Client: This site on the Smr/MutS family protein from Pseudenhygromyxa sp. WMMC2535 mixes hydrophobic side chains with charged and polar ones. How can a binder cover the greasy surface without stranding polar groups away from water? My starting point is a 90-residue minibinder.

Target sequence: MDGELDLHNFSPKEVAPLVREAIAVCRARGILDMRVVHGKGKGVLRRTVHALLDKHPGVESYRLGGQGEGGWGATMVRLRPPGADSG

Starting binder: SIKKKIKKAIKELKKVLREIAKTGTKDFTELKKKFNKVIKLLKKRYKNDKEQQKRIRVLKIALKGILKAEKKVMKKHIKMLILFLDAFLQ

Predicted starting complex, target first:
């Protein structure tokens, strides 16, 4: 398990369940750094992902990718350990 | 047991990853048939478990993504399927 989630081929409606499940599985396995690839395009997938991350209590922080991480086509996510939800 | 079948399915997907890395070509017809059978088994086993039904929906979405994937991104889609199968091994 490497914490990468590639969303290129999925619609915005499909993205929410994929992201939520990936976060749950990664946290349960102690994988606390995720790379979410959404592409650069029109930004629909990026905004959908960021909205999900903004409201998810298991997400500590996130940022757009840098050099070697996919740039603005990817979001790097830091997850809280299991049971350490914000709130 | 269902967990043994899931572990076997993950092993098969890891073999598929190695085959794609070496040949770059793979017929996914048999993979789709095998994973549809795994999904049917999961639906039966977790019929009354709403949280597991959500996981099964995610597996179905991921499997459909494999059918759409180009060769360059196929490895990433296989890795996602492995990730979501792993959810059942808690």
């Amino acid at each position: 398990m490497d914490g990468e989630l590639d969303l290129h081929n999925f619609s915005p409606k499909e993205v929410a369940p994929l992201v939520r499940e990936a976060i749950a599985v990664c946290r349960a396995r102690g994988i606390l750094d995720m790379r979410v690839v959404h592409g650069k395009g029109k930004g629909v997938l990026r905004r959908t992902v960021h909205a999900l991350l903004d409201k998810h209590p298991g997400v500590e922080s996130y940022r757009l990718g840098g050099q070697g991480e996919g740039g603005w086509g990817a979001t790097m996510v830091r997850l809280r350990p299991p049971g350490a939800d914000s709130g | 047991s269902i967990k043994k079948k899931i572990k076997k399915a993950i092993k098969e997907l890891k073999k598929v990853l190695r085959e794609i890395a070496k040949t770059g070509t793979k017929d996914f017809t048999e993979l789709k048939k095998k994973f549809n059978k795994v999904i049917k088994l999961l639906k039966k086993r977790y019929k009354n478990d709403k949280e597991q039904q959500k996981r099964i929906r995610v597996l179905k979405i991921a499997l459909k993504g494999i059918l759409k994937a180009e060769k360059k991104v196929m490895k990433k889609h296989i890795k996602m399927l492995i990730l979501f199968l792993d959810a059942f091994l808690q």

Consultant: Every structure and outcome here is a computed prediction, and none comes from an experiment. The binder presents helices 3 and 4. Its V58, I61, M80, L83 and F84 meet a patch that includes target L5, F10, P17, L18, A22 and V25, while its R55, K76, K79 and D86 form salt bridges around that patch. This design is the first baseline, and a mutant takes over that role only by outranking it.

Client: What does V58L do in binder helix 3?

Consultant: It ranks far lower. Valine rests against target P17 and E21, whereas the leucine mutant cannot be placed reliably on the target. The longer side chain may not fit in this version of the interface, but there are no dependable new contacts to confirm that. Valine stays.

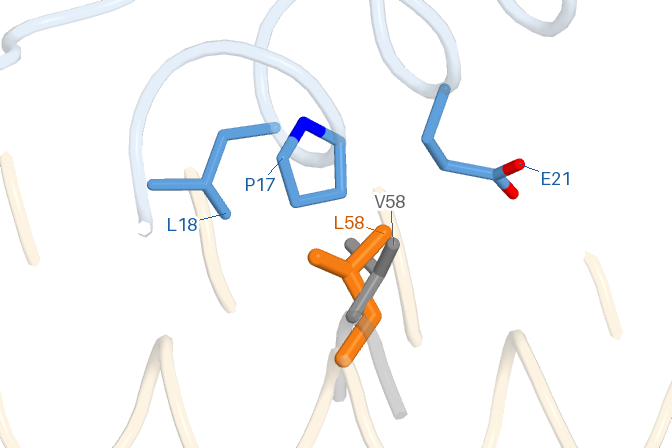
Binder V58L with target P17, L18 and E21, showing the old side chain in gray, the new one in orange and target residues in blue. Throughout, dashed lines are the polar contacts of just the one model drawn; the text counts only contacts that most of the models share.

Client: And K79Q, in helix 4?

Consultant: Predicted affinity is about the same, so lysine remains. Its salt bridge to target D2 gives way to a glancing contact between glutamine and target M1. Binder K76 also loses its bridge to target D6, and binder H77 lets go of target N9. These polar pairings may gain little over contact with water.

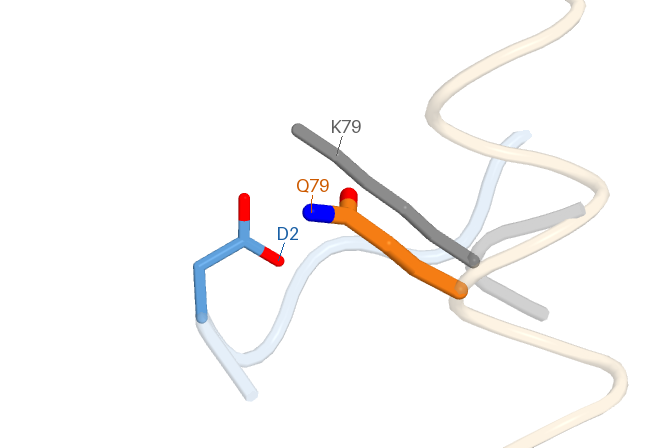
Binder K79Q beside target D2.

Client: How does V73I fare on the same helix?

Consultant: It is expected to help, and it becomes the baseline. Valine only grazes target D6 and N9, while isoleucine, one carbon larger, settles against target H8. Binder H77 shifts its hydrogen bond from target N9 to the backbone of target H8. Binder M80 and A87 gain contact with target L18 and V25, respectively, although binder L83 leaves target A22. The extra reach probably seats the helix better.

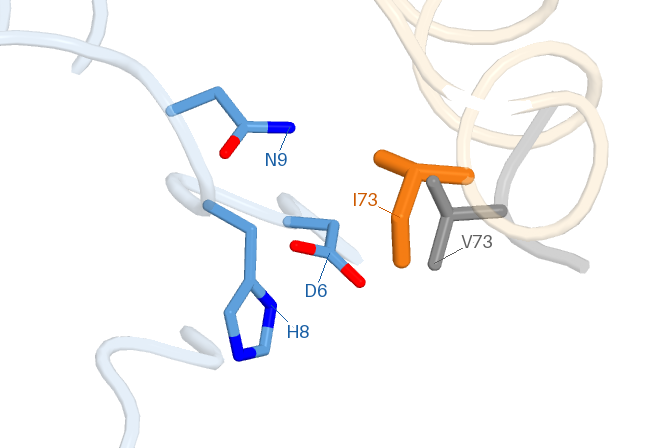
Binder V73I with target D6, H8 and N9.

Client: What about I61M in helix 3?

Consultant: That replacement is expected to reduce affinity. Methionine keeps isoleucine's contacts with target E14, P17 and L18 but misses target F10, and the contacts just gained by binder M80 and A87 disappear. A stiff, branched side chain may sit against the aromatic ring better than a flexible one. Isoleucine is retained.

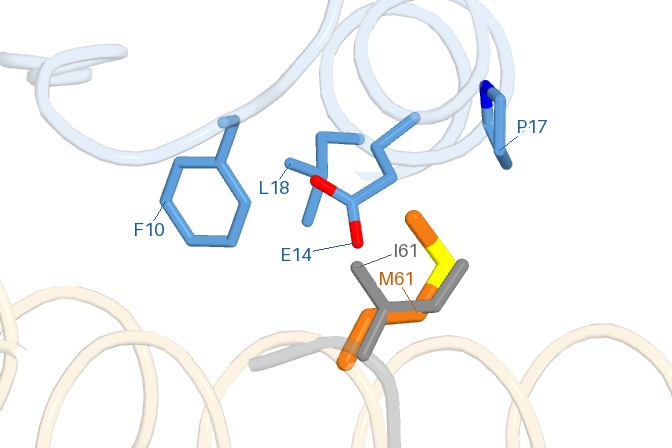
Binder I61M among target F10, E14, P17 and L18.

Client: Does K64R, a turn farther along, change anything?

Consultant: The ranking hardly moves. Lysine has no lasting partner in this baseline, and arginine forms a salt bridge with target E14. The cost of ordering a long side chain and shedding its water may cancel the attraction. The replacement is not kept.

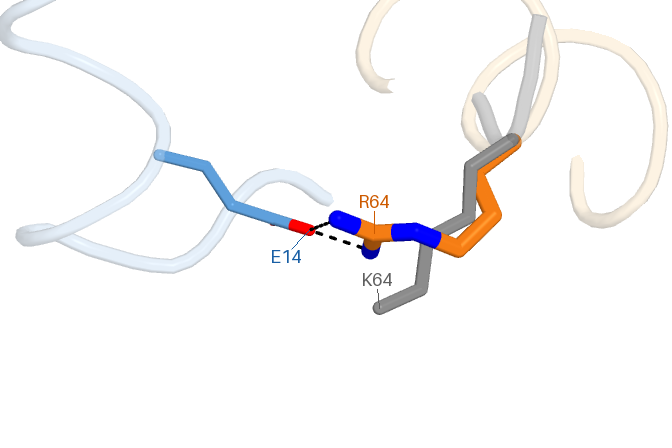
Binder K64R beside target E14.

Client: What happens with M80L in helix 4?

Consultant: It ranks level with the baseline, which keeps methionine. That side chain reaches target L5, F10 and L18, while the shorter leucine holds only L5. Binder H77 gains contact with target D6, and binder A87 loses target V25. The contacts do not explain why the reduced coverage costs so little.

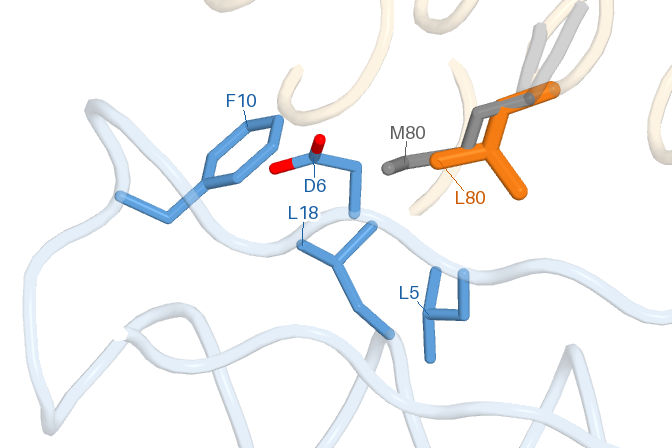
Binder M80L with target L5, D6, F10 and L18.

Client: And A62M, in helix 3?

Consultant: This one is predicted to stabilize the complex. Alanine scarcely reaches target L18, whereas methionine extends to target F10. Helix 4 adjusts too: binder K76 and H77 lean against target E4 and D6, binder M80 trades target F10 and L18 for A22, and binder F84 leaves target L18. A long, pliable hydrophobic chain plausibly fills space that alanine leaves empty. The baseline is now A62M/V73I.

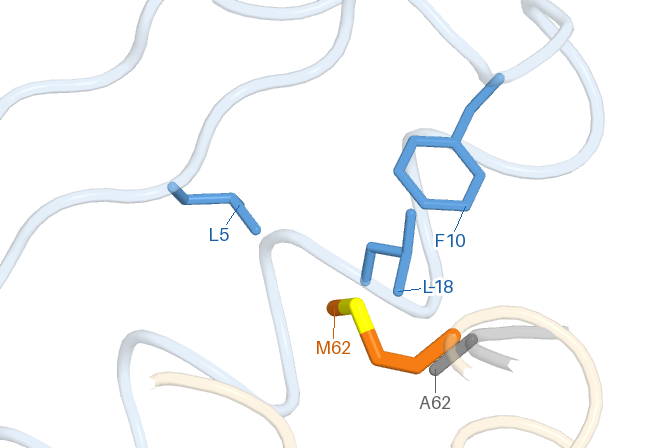
Binder A62M with target L5, F10 and L18.

Client: How does V58L behave on that baseline?

Consultant: Here predicted affinity is essentially unchanged. Leucine preserves valine's contacts with target P17 and E21 and adds target L18, which binder M62 and F84 now meet as well. Against that, binder R55 no longer lies along target E21, and binder K64 and K79 lose the bridges they make in this baseline to target E14 and D2. Valine stays, but the contrast with the earlier V58L mutant shows that a replacement's effect can depend on the rest of the binder.

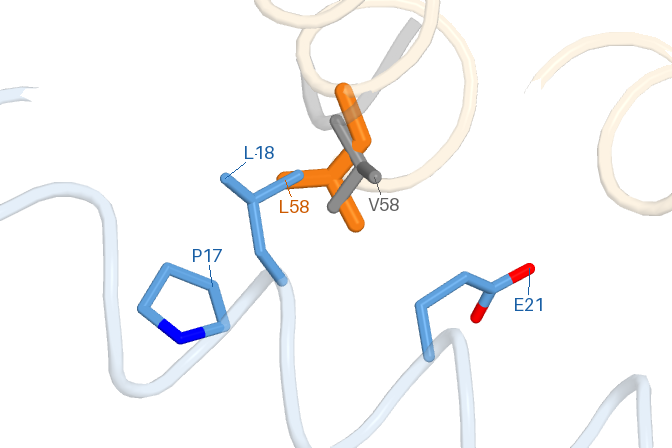
Binder V58L alongside target P17, L18 and E21.

Client: What does I61V do?

Consultant: It makes no appreciable difference to the ranking and is not adopted. Valine covers target F10, E14 and L18 just as isoleucine does, though binder R55 eases away from target E21 and binder K64 loses its bridge to target E14. Both residues branch next to the backbone and keep target F10, which may be why valine is tolerated where methionine, on an earlier baseline, is not.

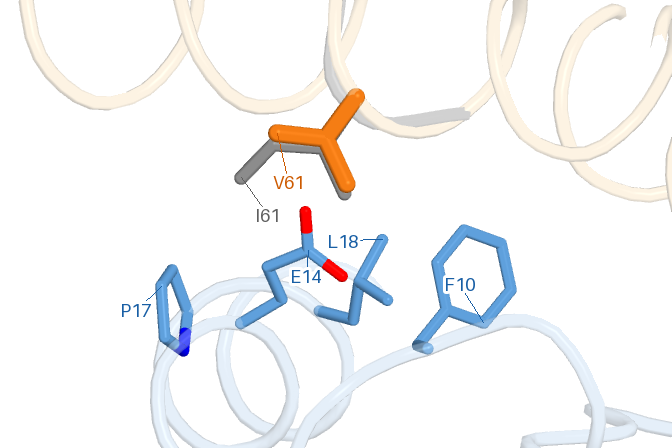
Binder I61V among target F10, E14, P17 and L18.

Client: How about K79H in helix 4?

Consultant: It is expected neither to help nor to hurt. The bridge to target D2 goes, and histidine finds no regular partner. Together with K79Q, this suggests that the bridge contributes little. Lysine remains.

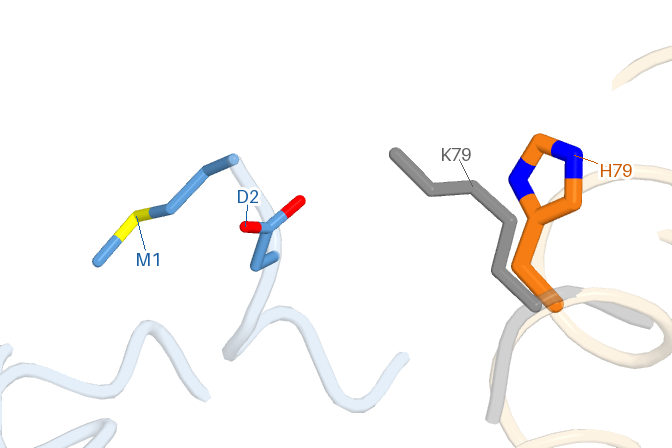
Binder K79H near target M1 and D2.

Client: What comes of G65A in helix 3?

Consultant: The mutant ranks about equal to the baseline. Glycine only skims target N9 and F10, and alanine's methyl group makes fuller contact with both. Binder M62 and F84 gain target L18, but binder I61 loses it, and binder M80 loses target A22. Contact seems to be redistributed with no net benefit, so glycine stays.

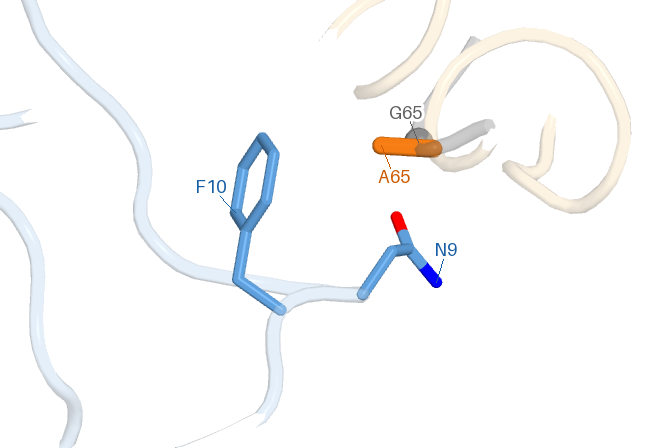
Binder G65A beside target N9 and F10.

Client: And K68S, farther along that helix?

Consultant: Predicted affinity holds steady. Lysine and serine each just brush target N9, so length and charge appear to matter little here. The bridge from binder K79 to target D2 drops out, and the baseline is unchanged.

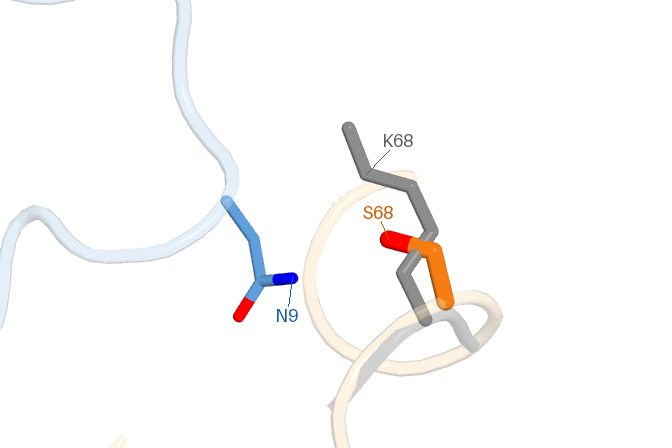
Binder K68S near target N9.

Client: What about the charge reversal K7E, in binder helix 1?

Consultant: It leaves the ranking much as it is and is not carried forward. Neither lysine nor glutamate engages the target consistently, which probably explains the indifference. Binder K79 again parts from target D2 without evident cost.

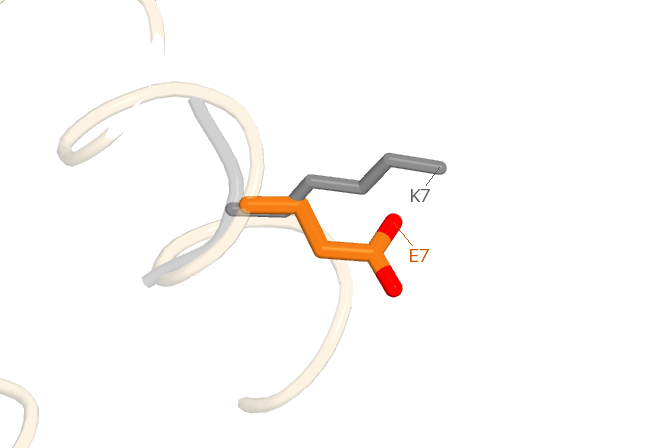
Binder K7E, with no target residue near enough to be drawn.

Client: How does F84K fare in helix 4?

Consultant: It is predicted to destabilize the complex severely. Phenylalanine lies across target E21, A22 and V25, and with lysine no trustworthy bound arrangement emerges. The likely reason is that a broad nonpolar ring is removed and a charge is put against a largely hydrophobic surface. Even nearby target E21 apparently cannot compensate. Phenylalanine is retained.

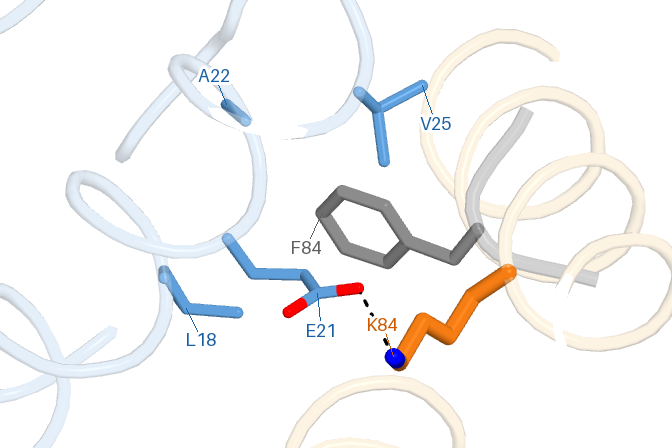
Binder F84K with target L18, E21, A22 and V25.

Client: What does H77N do on that helix?

Consultant: Predicted affinity is higher, making A62M/V73I/H77N the baseline. Histidine sits against target D6 and F10. Asparagine keeps the contact with D6 and forms a hydrogen bond to its backbone, so the small amide seems well suited to this target strand. Binder V58 and M62 also gain target L18, and binder M80 reaches target G3. Binder R55 lies less closely against target E21, and binder K79 loses its bridge to target D2.

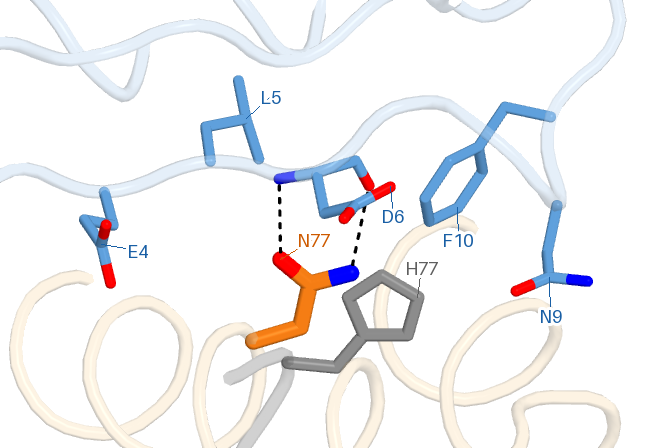
Binder H77N with target E4, L5, D6, N9 and F10.

Client: And I73K, one turn earlier?

Consultant: It ranks on a par with the baseline, so isoleucine stays. Lysine gives up isoleucine's contacts with target D6 and H8 and finds no stable substitute. Binder K76 loses its bridge to target D6, while binder K68 moves against target N9. Given the earlier benefit of V73I, the contacts do not readily explain this tolerance. Perhaps binder N77 now secures this region.

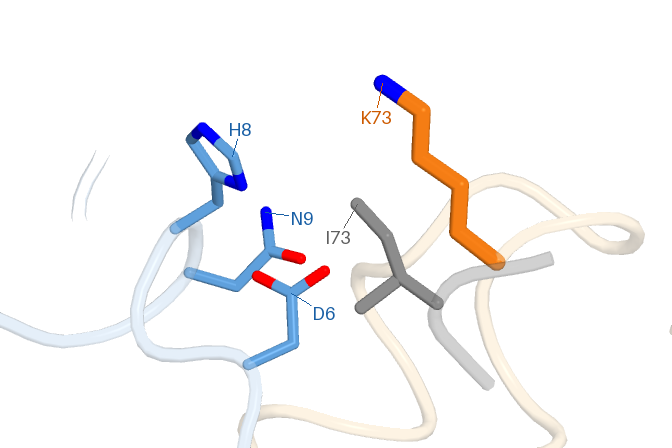
Binder I73K with target D6, H8 and N9.

Client: What about L83I, also in helix 4?

Consultant: No real change in affinity is expected. Both isomers touch target V25, and isoleucine adds target R29. Binder R55, M62 and M80 pick up contact with target E21, L5 and E4, respectively, yet the added contacts do not raise the ranking. Either hydrophobic shape seems adequate, and leucine remains.

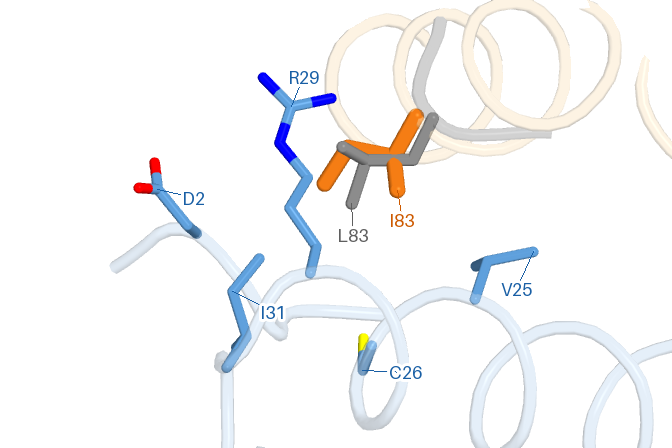
Binder L83I with target D2, V25, C26, R29 and I31.

Client: Which design comes out best overall?

Consultant: A62M/V73I/H77N ranks far higher than the start, and its interface is predicted with confidence.

Final binder: SIKKKIKKAIKELKKVLREIAKTGTKDFTELKKKFNKVIKLLKKRYKNDKEQQKRIRVLKIMLKGILKAEKKIMKKNIKMLILFLDAFLQ

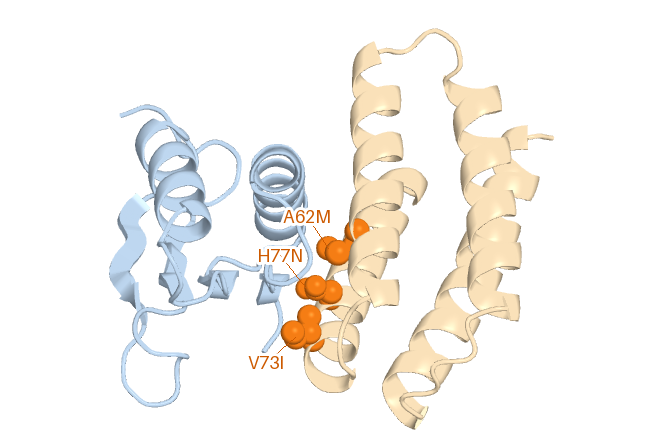
The whole final complex, with the target in pale blue, the binder in pale orange and the side chains from A62M/V73I/H77N as orange spheres.

Client: So what does this target want from a binder?

Consultant: The predictions favor a hydrophobic center with a well-fitted polar edge. On binder helix 3, that means valine at 58, isoleucine or valine at 61, and a long nonpolar chain such as methionine at 62, together covering target F10, P17 and L18. On helix 4, it means methionine or leucine at 80, leucine or isoleucine at 83, and phenylalanine at 84, spanning target L5, A22 and V25. At the edge, they favor asparagine at binder 77, bonded to the backbone of target D6. Isoleucine at binder 73 is preferred to valine, although lysine is tolerated in the final design.

Binder R55, K76 and D86 keep salt bridges to target E21, D6 and R29, but making or breaking bridges at binder 64 and 79 has little effect on predicted affinity. The replacements to avoid are methionine at binder 61, leucine at 58 in the starting context, and lysine in place of the ring at 84.